An exposed β-strand poses a double problem for a binder. Its backbone offers hydrogen bonds that demand precise alignment, while its side chains, here a mix of aromatic and charged groups beside a helix, need partners of suitable shape and polarity. Our target is a Bet v I/Major latex protein domain-containing protein from Crotonoideae, and the binder is a 94-residue miniprotein. All structures and binding effects here come from calculation, not experiment.

Target: MELAGNLEADVELKSSANEFFKVFTIQRYLIPIASPDKVQHIFWETAGSVKLFTWKYTIDGKQEIFKEKTEIDEPNNAVTLTGVEGDPLEQYKSYKGTFTAIPKNSGALVKINLEYEKFKPSDAPPTKYLNFLISLVKDVDAYLVKR

Starting binder: MMTLKELLKELEEELKKGRTNKDLEELKDLSDNYPGIAYLKDDIFYAIQVFKNIRTGKYILVFVEQHEDSDDPEIYAIEITEEQYKLIKELMRQ

A model of the two together, with the target as the first chain:
Amino acid sequence: MELAGNLEADVELKSSANEFFKVFTIQRYLIPIASPDKVQHIFWETAGSVKLFTWKYTIDGKQEIFKEKTEIDEPNNAVTLTGVEGDPLEQYKSYKGTFTAIPKNSGALVKINLEYEKFKPSDAPPTKYLNFLISLVKDVDAYLVKR
Amino acid sequence: MMTLKELLKELEEELKKGRTNKDLEELKDLSDNYPGIAYLKDDIFYAIQVFKNIRTGKYILVFVEQHEDSDDPEIYAIEITEEQYKLIKELMRQ
């Protein structure tokens, strides 16, 4: 229990929940266009029913790589990225992000949930990754508004 | 030692003959496994995908290029060998 935790953030969007959800599920190739300073390269493959994505990105001036298993929960407008290997898993025993897009009267609300397990109780929670994801979501929203 | 860029350069003339109006979603519906990469370099968006067409059993390379100033991507689809399919998948991981 002390090692396991989660961080949450709510991000208000000007773009629609549907447009955002499409980018984060089936149109991820748009993300390097929307946020080139953060995400430079995406590789994906399917092994049976499993969707695997490998991200190359820059956080705090350092290039990192993250491989994850993507699960789409279309009825709930949610997509979950479960860490398989990469830089976050060198810092955390487990690392899983969920993005949920909620329609609003104007725009949308995106909930980010970042579940993790530390290696040691003294390790910090993944606040830098949460802040990175918040900023990435905002970049995608800005791209969707302007395109 | 060959890079993905070098391989695509070797296929450049064949790719030109494979210009298509099909969109990426239509091409993906022909396969249950379509590994690919996407990136932006020097203001040009690139996306490369490979898959096996489930109706014909043939291996397909899809190459997309879109300049920053254009609303219209250029999409190319060509048949490749199984050996090329495996090589491209490996090079995508690097």

Initially, the binder's first strand pairs with the target through backbone hydrogen bonds, G36 to target W44 and A38 to target I42. Each variant is made from the running best and compared with it.

## Variant 1: E25->K

Binder E25, in the second helix, only grazes target I26. Reversing its charge has a negative predicted effect, and the complex can no longer be modelled with confidence. So faint a contact does not explain the loss.

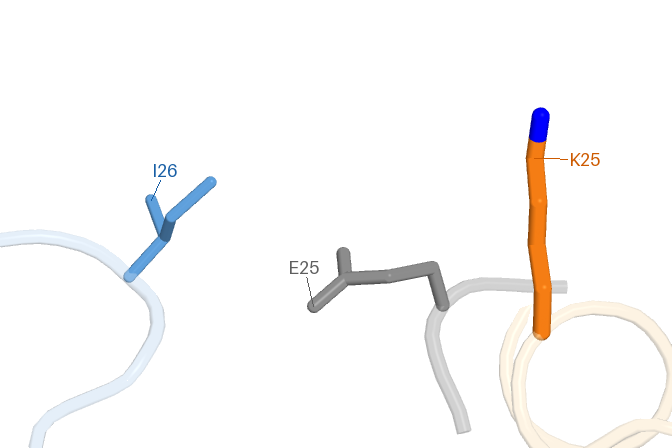
E25->K near target I26, with the old side chain in gray, the new one in orange and target residues in blue. These views use one predicted model apiece and draw its polar contacts as dashes; the discussion ignores those that don't recur across predictions.

## Variant 2: F63->V

Binder F63 sits in the third strand, without a lasting target contact. The predicted effect is neutral. Valine makes no contact either, and although binder Y34 stops resting on target W44, the starting design remains the running best.

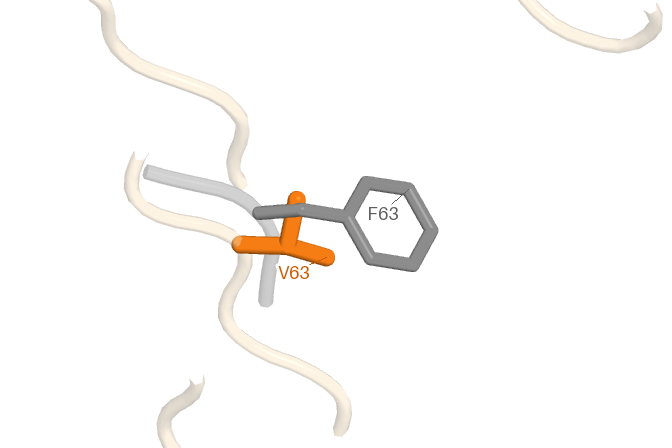
F63->V, with no target residue close enough to draw.

## Variant 3: K5->N, P35->V, F45->H

Binder K5, in the first helix, has no steady partner. P35 in the first strand touches target E45, and F45 in the second lies against target Y29 and I33. The predicted effect is strongly positive, making this the running best.

N5 stays unengaged, V35 reaches both target F43 and E45, and H45 keeps target I33. Binder Y34 trades its hydrogen bond to target W44 for backbone pairing with T46, while binder Q49 gains a hydrogen bond to W44. Valine favors strands and has the backbone NH that proline lacks, so it may help extend the pairing, but no swap is tested alone.

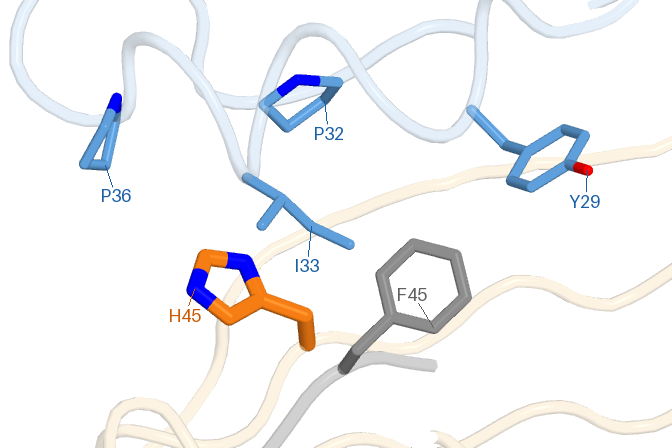
F45->H beside target Y29, P32, I33 and P36.

## Variant 4: A38->P

Binder A38 nestles against target Y29 and W44 while its backbone pairs with target I42. With proline, the predicted effect is strongly negative, and no reliable pose emerges. The ring probably crowds this spot, besides removing a backbone donor.

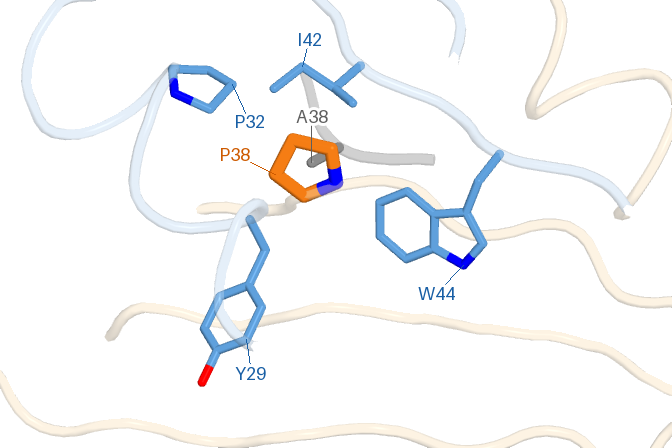
A38->P among target Y29, P32, I42 and W44.

## Variant 5: L24->T, E25->R, R93->H

In the running best, binder L24 touches target Y29 and E25 hydrogen-bonds to it. R93, in the last helix, lies on target F43 and forms a salt bridge with target E45. Together the swaps have a negative predicted effect. T24 and R25 lose hold of the target, and H93, shorter than arginine and mostly uncharged, keeps only F43. Any of these losses could contribute.

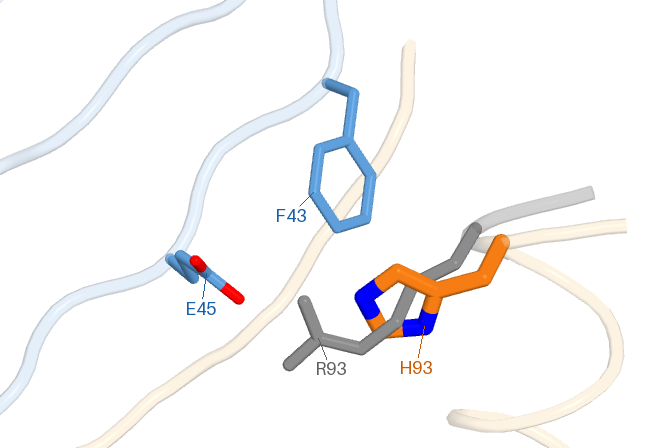
R93->H beside target F43 and E45.

## Variant 6: Y39->L

Binder Y39, in the first strand, leans on target H41. Here the predicted effect is negative and large. Leucine still touches H41, and binder I37 and Q66 even gain contacts with target H41 and I33 respectively. The contacts alone do not explain the loss, though a flat aromatic ring may suit histidine better than a branched chain does.

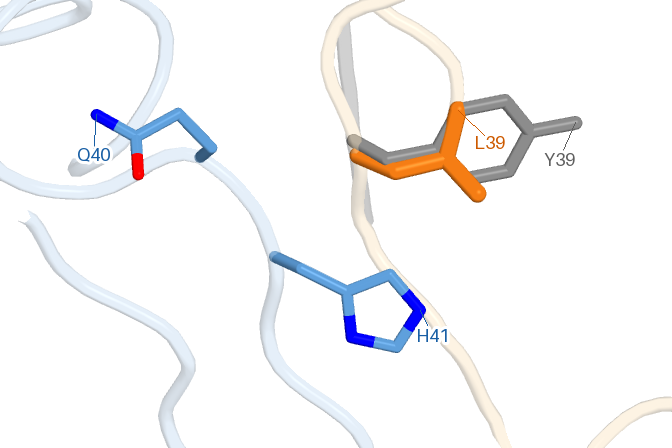
Y39->L beside target Q40 and H41.

## Variant 7: K28->R

Binder K28, in the second helix, brushes target I26 and W44. Keeping its charge with arginine is neutral in the prediction, and the swap is not retained. R28 has no steady partner. Hydrogen bonds from binder D32 to target G48 and from binder Q49 to target W44 vanish at no clear cost.

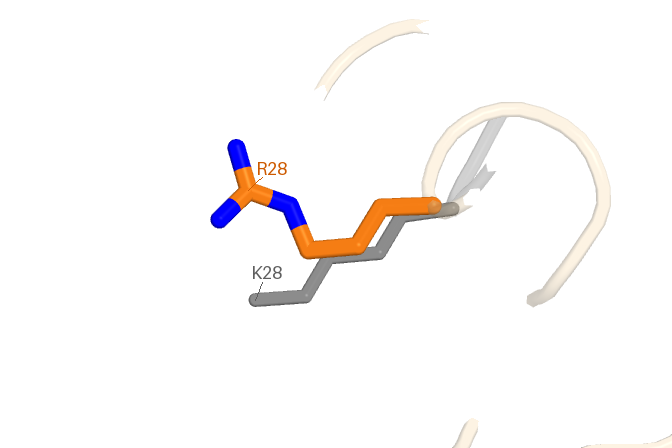
K28->R, with the old binder laid onto the new pose and no target residue close enough to draw.

## Variant 8: A38->T

We return to binder A38, lodged against target Y29 and W44 and paired with I42. Threonine has a strongly negative predicted effect and leaves the docking uncertain. Unlike proline it keeps the backbone NH, so limited room is the likelier explanation shared by both swaps.

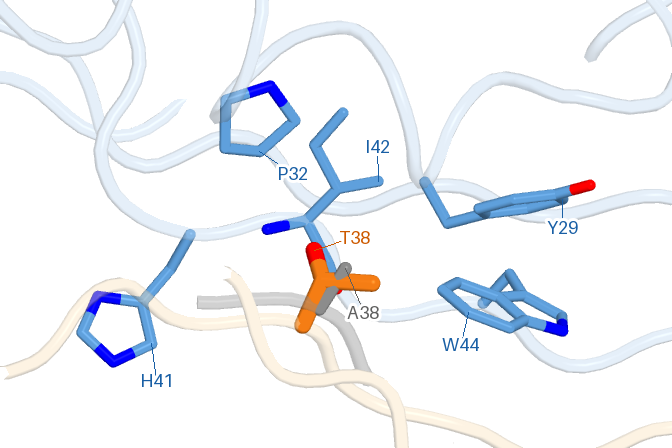
A38->T, laid onto the earlier design's pose among target Y29, P32, H41, I42 and W44.

## Variant 9: N33->L

Binder N33, in the loop before the first strand, skims target T46, A47 and G48. The predicted effect of leucine is negative. L33 makes a backbone hydrogen bond to T46 and binder I37 reaches target H41, but binder D32 and Q49 lose their bonds to target G48 and W44. Those also vanish in variant 7, so they are an incomplete explanation. This loop may simply prefer a polar residue.

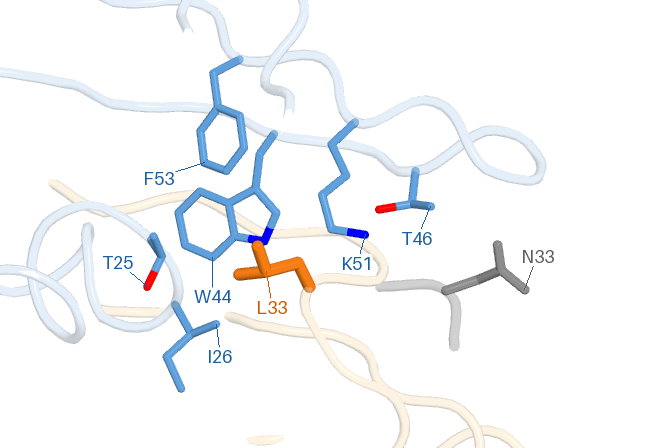
N33->L, with the old binder laid onto the new pose, near target I26, W44, T46 and K51.

## Variant 10: K28->A, Y34->P, Q49->I

Binder K28 lightly touches target I26 and W44. Y34 covers target W44 and T46 and pairs with the T46 backbone, while Q49, in the second strand, touches and hydrogen-bonds to W44. This combination's predicted effect is negative.

A28 has no steady contact, P34 only skims the target strand, and I49 touches W44 without a hydrogen bond. Binder L40 gains backbone pairing with target Q40, while binder D32 loses it with G48. Neither proline's backbone nor isoleucine's side chain can bond as its predecessor does, which plausibly contributes.

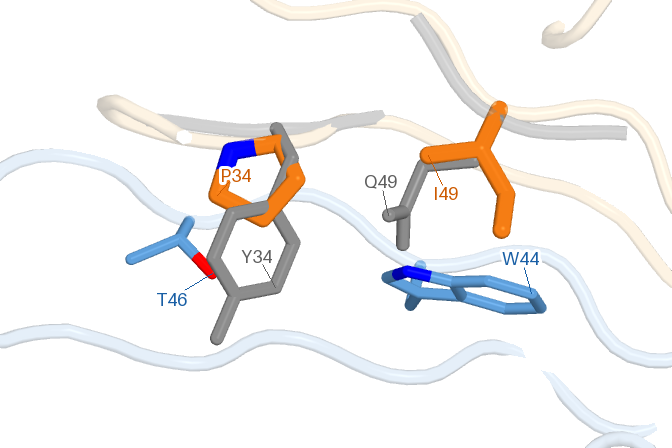
Y34->P and Q49->I near target W44 and T46.

## Variant 11: I37->R, Y39->L, I48->V

Binder I37 rests on target F43 and Y39 on target H41, while I48 in the second strand just reaches target W44. A large negative effect is predicted, with no trustworthy pose. Y39->L is costly alone and may account for much of this, leaving the other swaps' shares unknown.

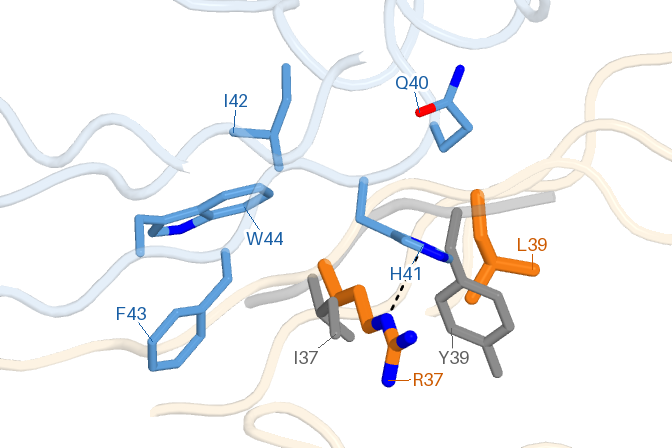
I37->R and Y39->L along target Q40, H41, I42, F43 and W44.

## Variant 12: Q49->D

Binder Q49 meets target W44 through both close contact and a hydrogen bond. Aspartate has a positive predicted effect and gives the new running best. D49 keeps both interactions, and binder I37 picks up target H41. A short, charged carboxylate may be a better acceptor for the tryptophan's ring NH than a flexible amide.

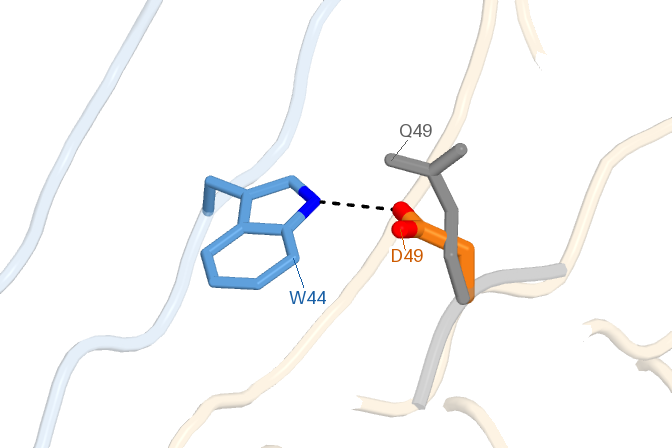
Q49->D beside target W44.

## Variant 13: Q66->K

Binder Q66, in the third strand, lies at the fringe of target L30, I33 and Y143. The predicted effect is negligible, so the running best stands. Lysine settles against I33, probably through its hydrocarbon stem, without a clear benefit.

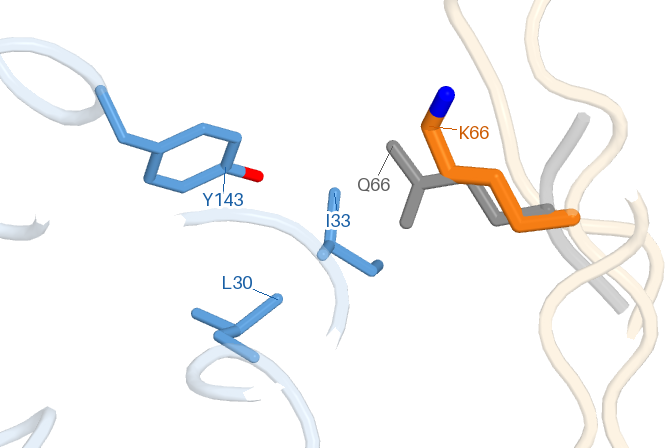
Q66->K near target L30, I33 and Y143.

## Variant 14: E25->R, Y34->M, G36->D

Binder E25 now touches target I26, while Y34 and G36 pair with the backbones of target T46 and W44. The predicted effect is sharply negative, and no convincing complex forms. Aspartate may crowd the strand pairing, but the change at 34 and the charge reversal at 25 are also suspects.

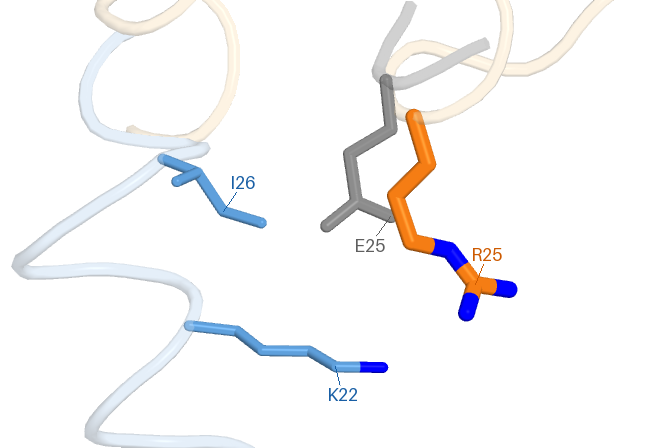
E25->R, laid onto the earlier design's pose near target K22 and I26.

## Variant 15: I37->V, F51->L, M92->I

Binder I37 contacts target H41, F51 in the second strand has no steady partner, and M92 in the last helix lies on target F43. These swaps have a positive predicted effect and are carried forward.

The pose shifts. V37 moves to target F43, I92 keeps F43 and adds a backbone hydrogen bond to target H41, and L51 stays unengaged. Binder L40 now meets target Y29 and L30, while binder L24, E25 and D32 lose contacts and K28 comes near target K51. Better hydrophobic fit may explain the gain, though no single swap can claim it.

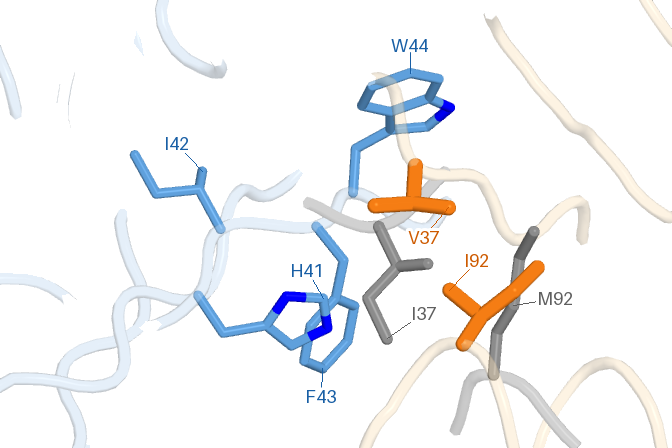
I37->V and M92->I near target H41, I42, F43 and W44.

## Variant 16: Y34->E, G36->D, V37->Y

Binder Y34 covers target W44 and T46, G36 pairs with the W44 backbone, and V37 touches target F43. The prediction shows a strongly negative effect.

Backbone pairing survives, but E34 no longer covers W44, and Y37 turns to target H41. D36 touches and hydrogen-bonds to W44, while binder D49 loses both of those interactions. Aspartate at 36 may displace a better partner, although it is never tested alone.

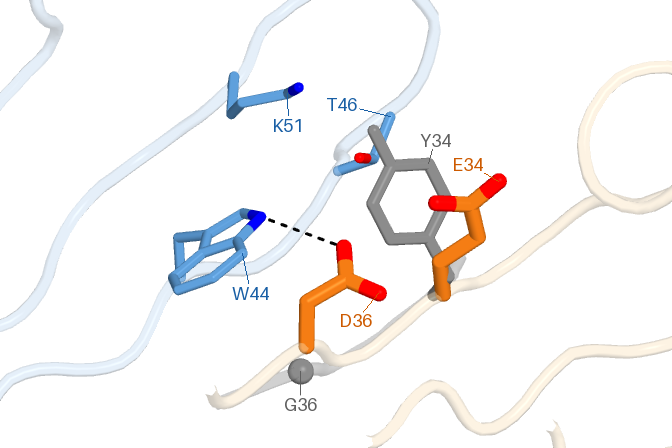
Y34->E and G36->D near target W44, T46 and K51.

## Variant 17: K28->L

Binder K28 now sits close to target K51, one positive charge beside another. With leucine the predicted effect is positive, and this becomes the running best. L28 makes no steady contact, so relief of repulsion is the likely reason. The earlier arginine and alanine swaps precede the shift that brings these lysines together.

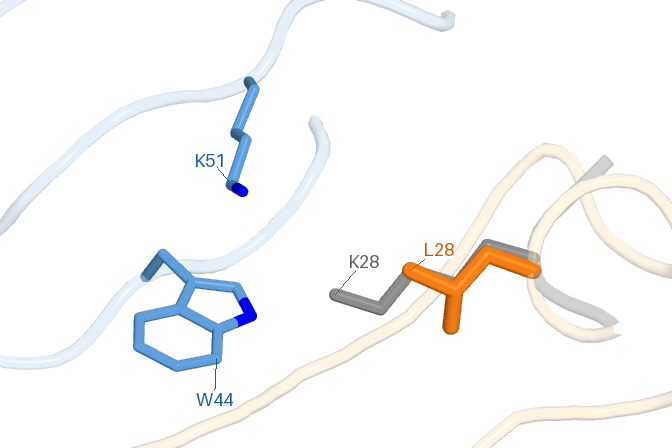
K28->L near target W44 and K51.

## Variant 18: Q66->K

In the current pose, binder Q66 has no lasting contact with the target. The predicted effect is again neutral, and the swap is dropped. Lysine finds no partner either, suggesting that this position matters little.

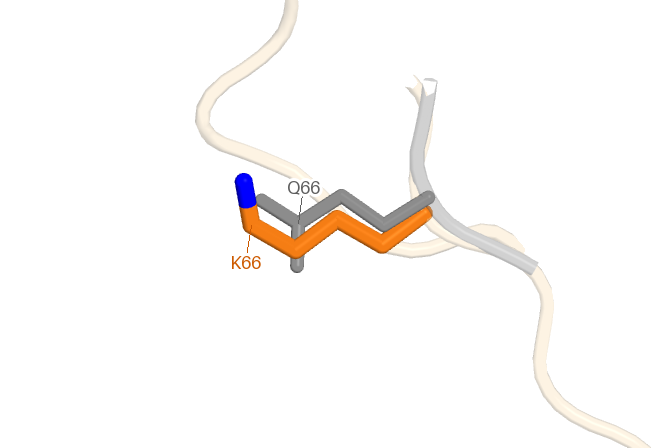
Q66->K, with no target residue near enough to be shown.

## What the target wants

The overall best is variant 17, carrying K5->N, K28->L, P35->V, I37->V, F45->H, Q49->D, F51->L and M92->I. It is predicted to bind far better than the start, with a confidently modelled interface.

Final binder: MMTLNELLKELEEELKKGRTNKDLEELLDLSDNYVGVAYLKDDIHYAIDVLKNIRTGKYILVFVEQHEDSDDPEIYAIEITEEQYKLIKELIRQ

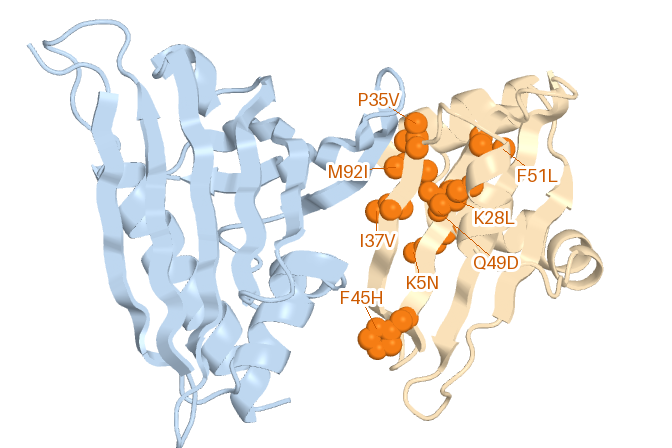
The whole final complex, with the target pale blue, the binder pale orange and side chains that differ from the start as orange spheres.

The predictions favor a binder strand whose Y34 and G36 pair with target T46 and W44. Around target W44, they favor an aromatic residue at binder 34, a tiny alanine at 38 and an acceptor such as aspartate at 49. Binder V37, I92 and R93 cover target F43, with R93 also forming a salt bridge to target E45, which binder V35 touches. On the target helix, hydrophobic binder L40 meets Y29, L30 and I33, and polar H45 hydrogen-bonds to Y29. Tyrosine is preferred to leucine at binder 39, and asparagine to leucine at 33.

The predictions disfavor enlarging binder A38 and placing a positive charge at 25, or at 28 when it lies near target K51. Proline at 34 and aspartate at 36 also look risky, though that evidence comes only from combined swaps.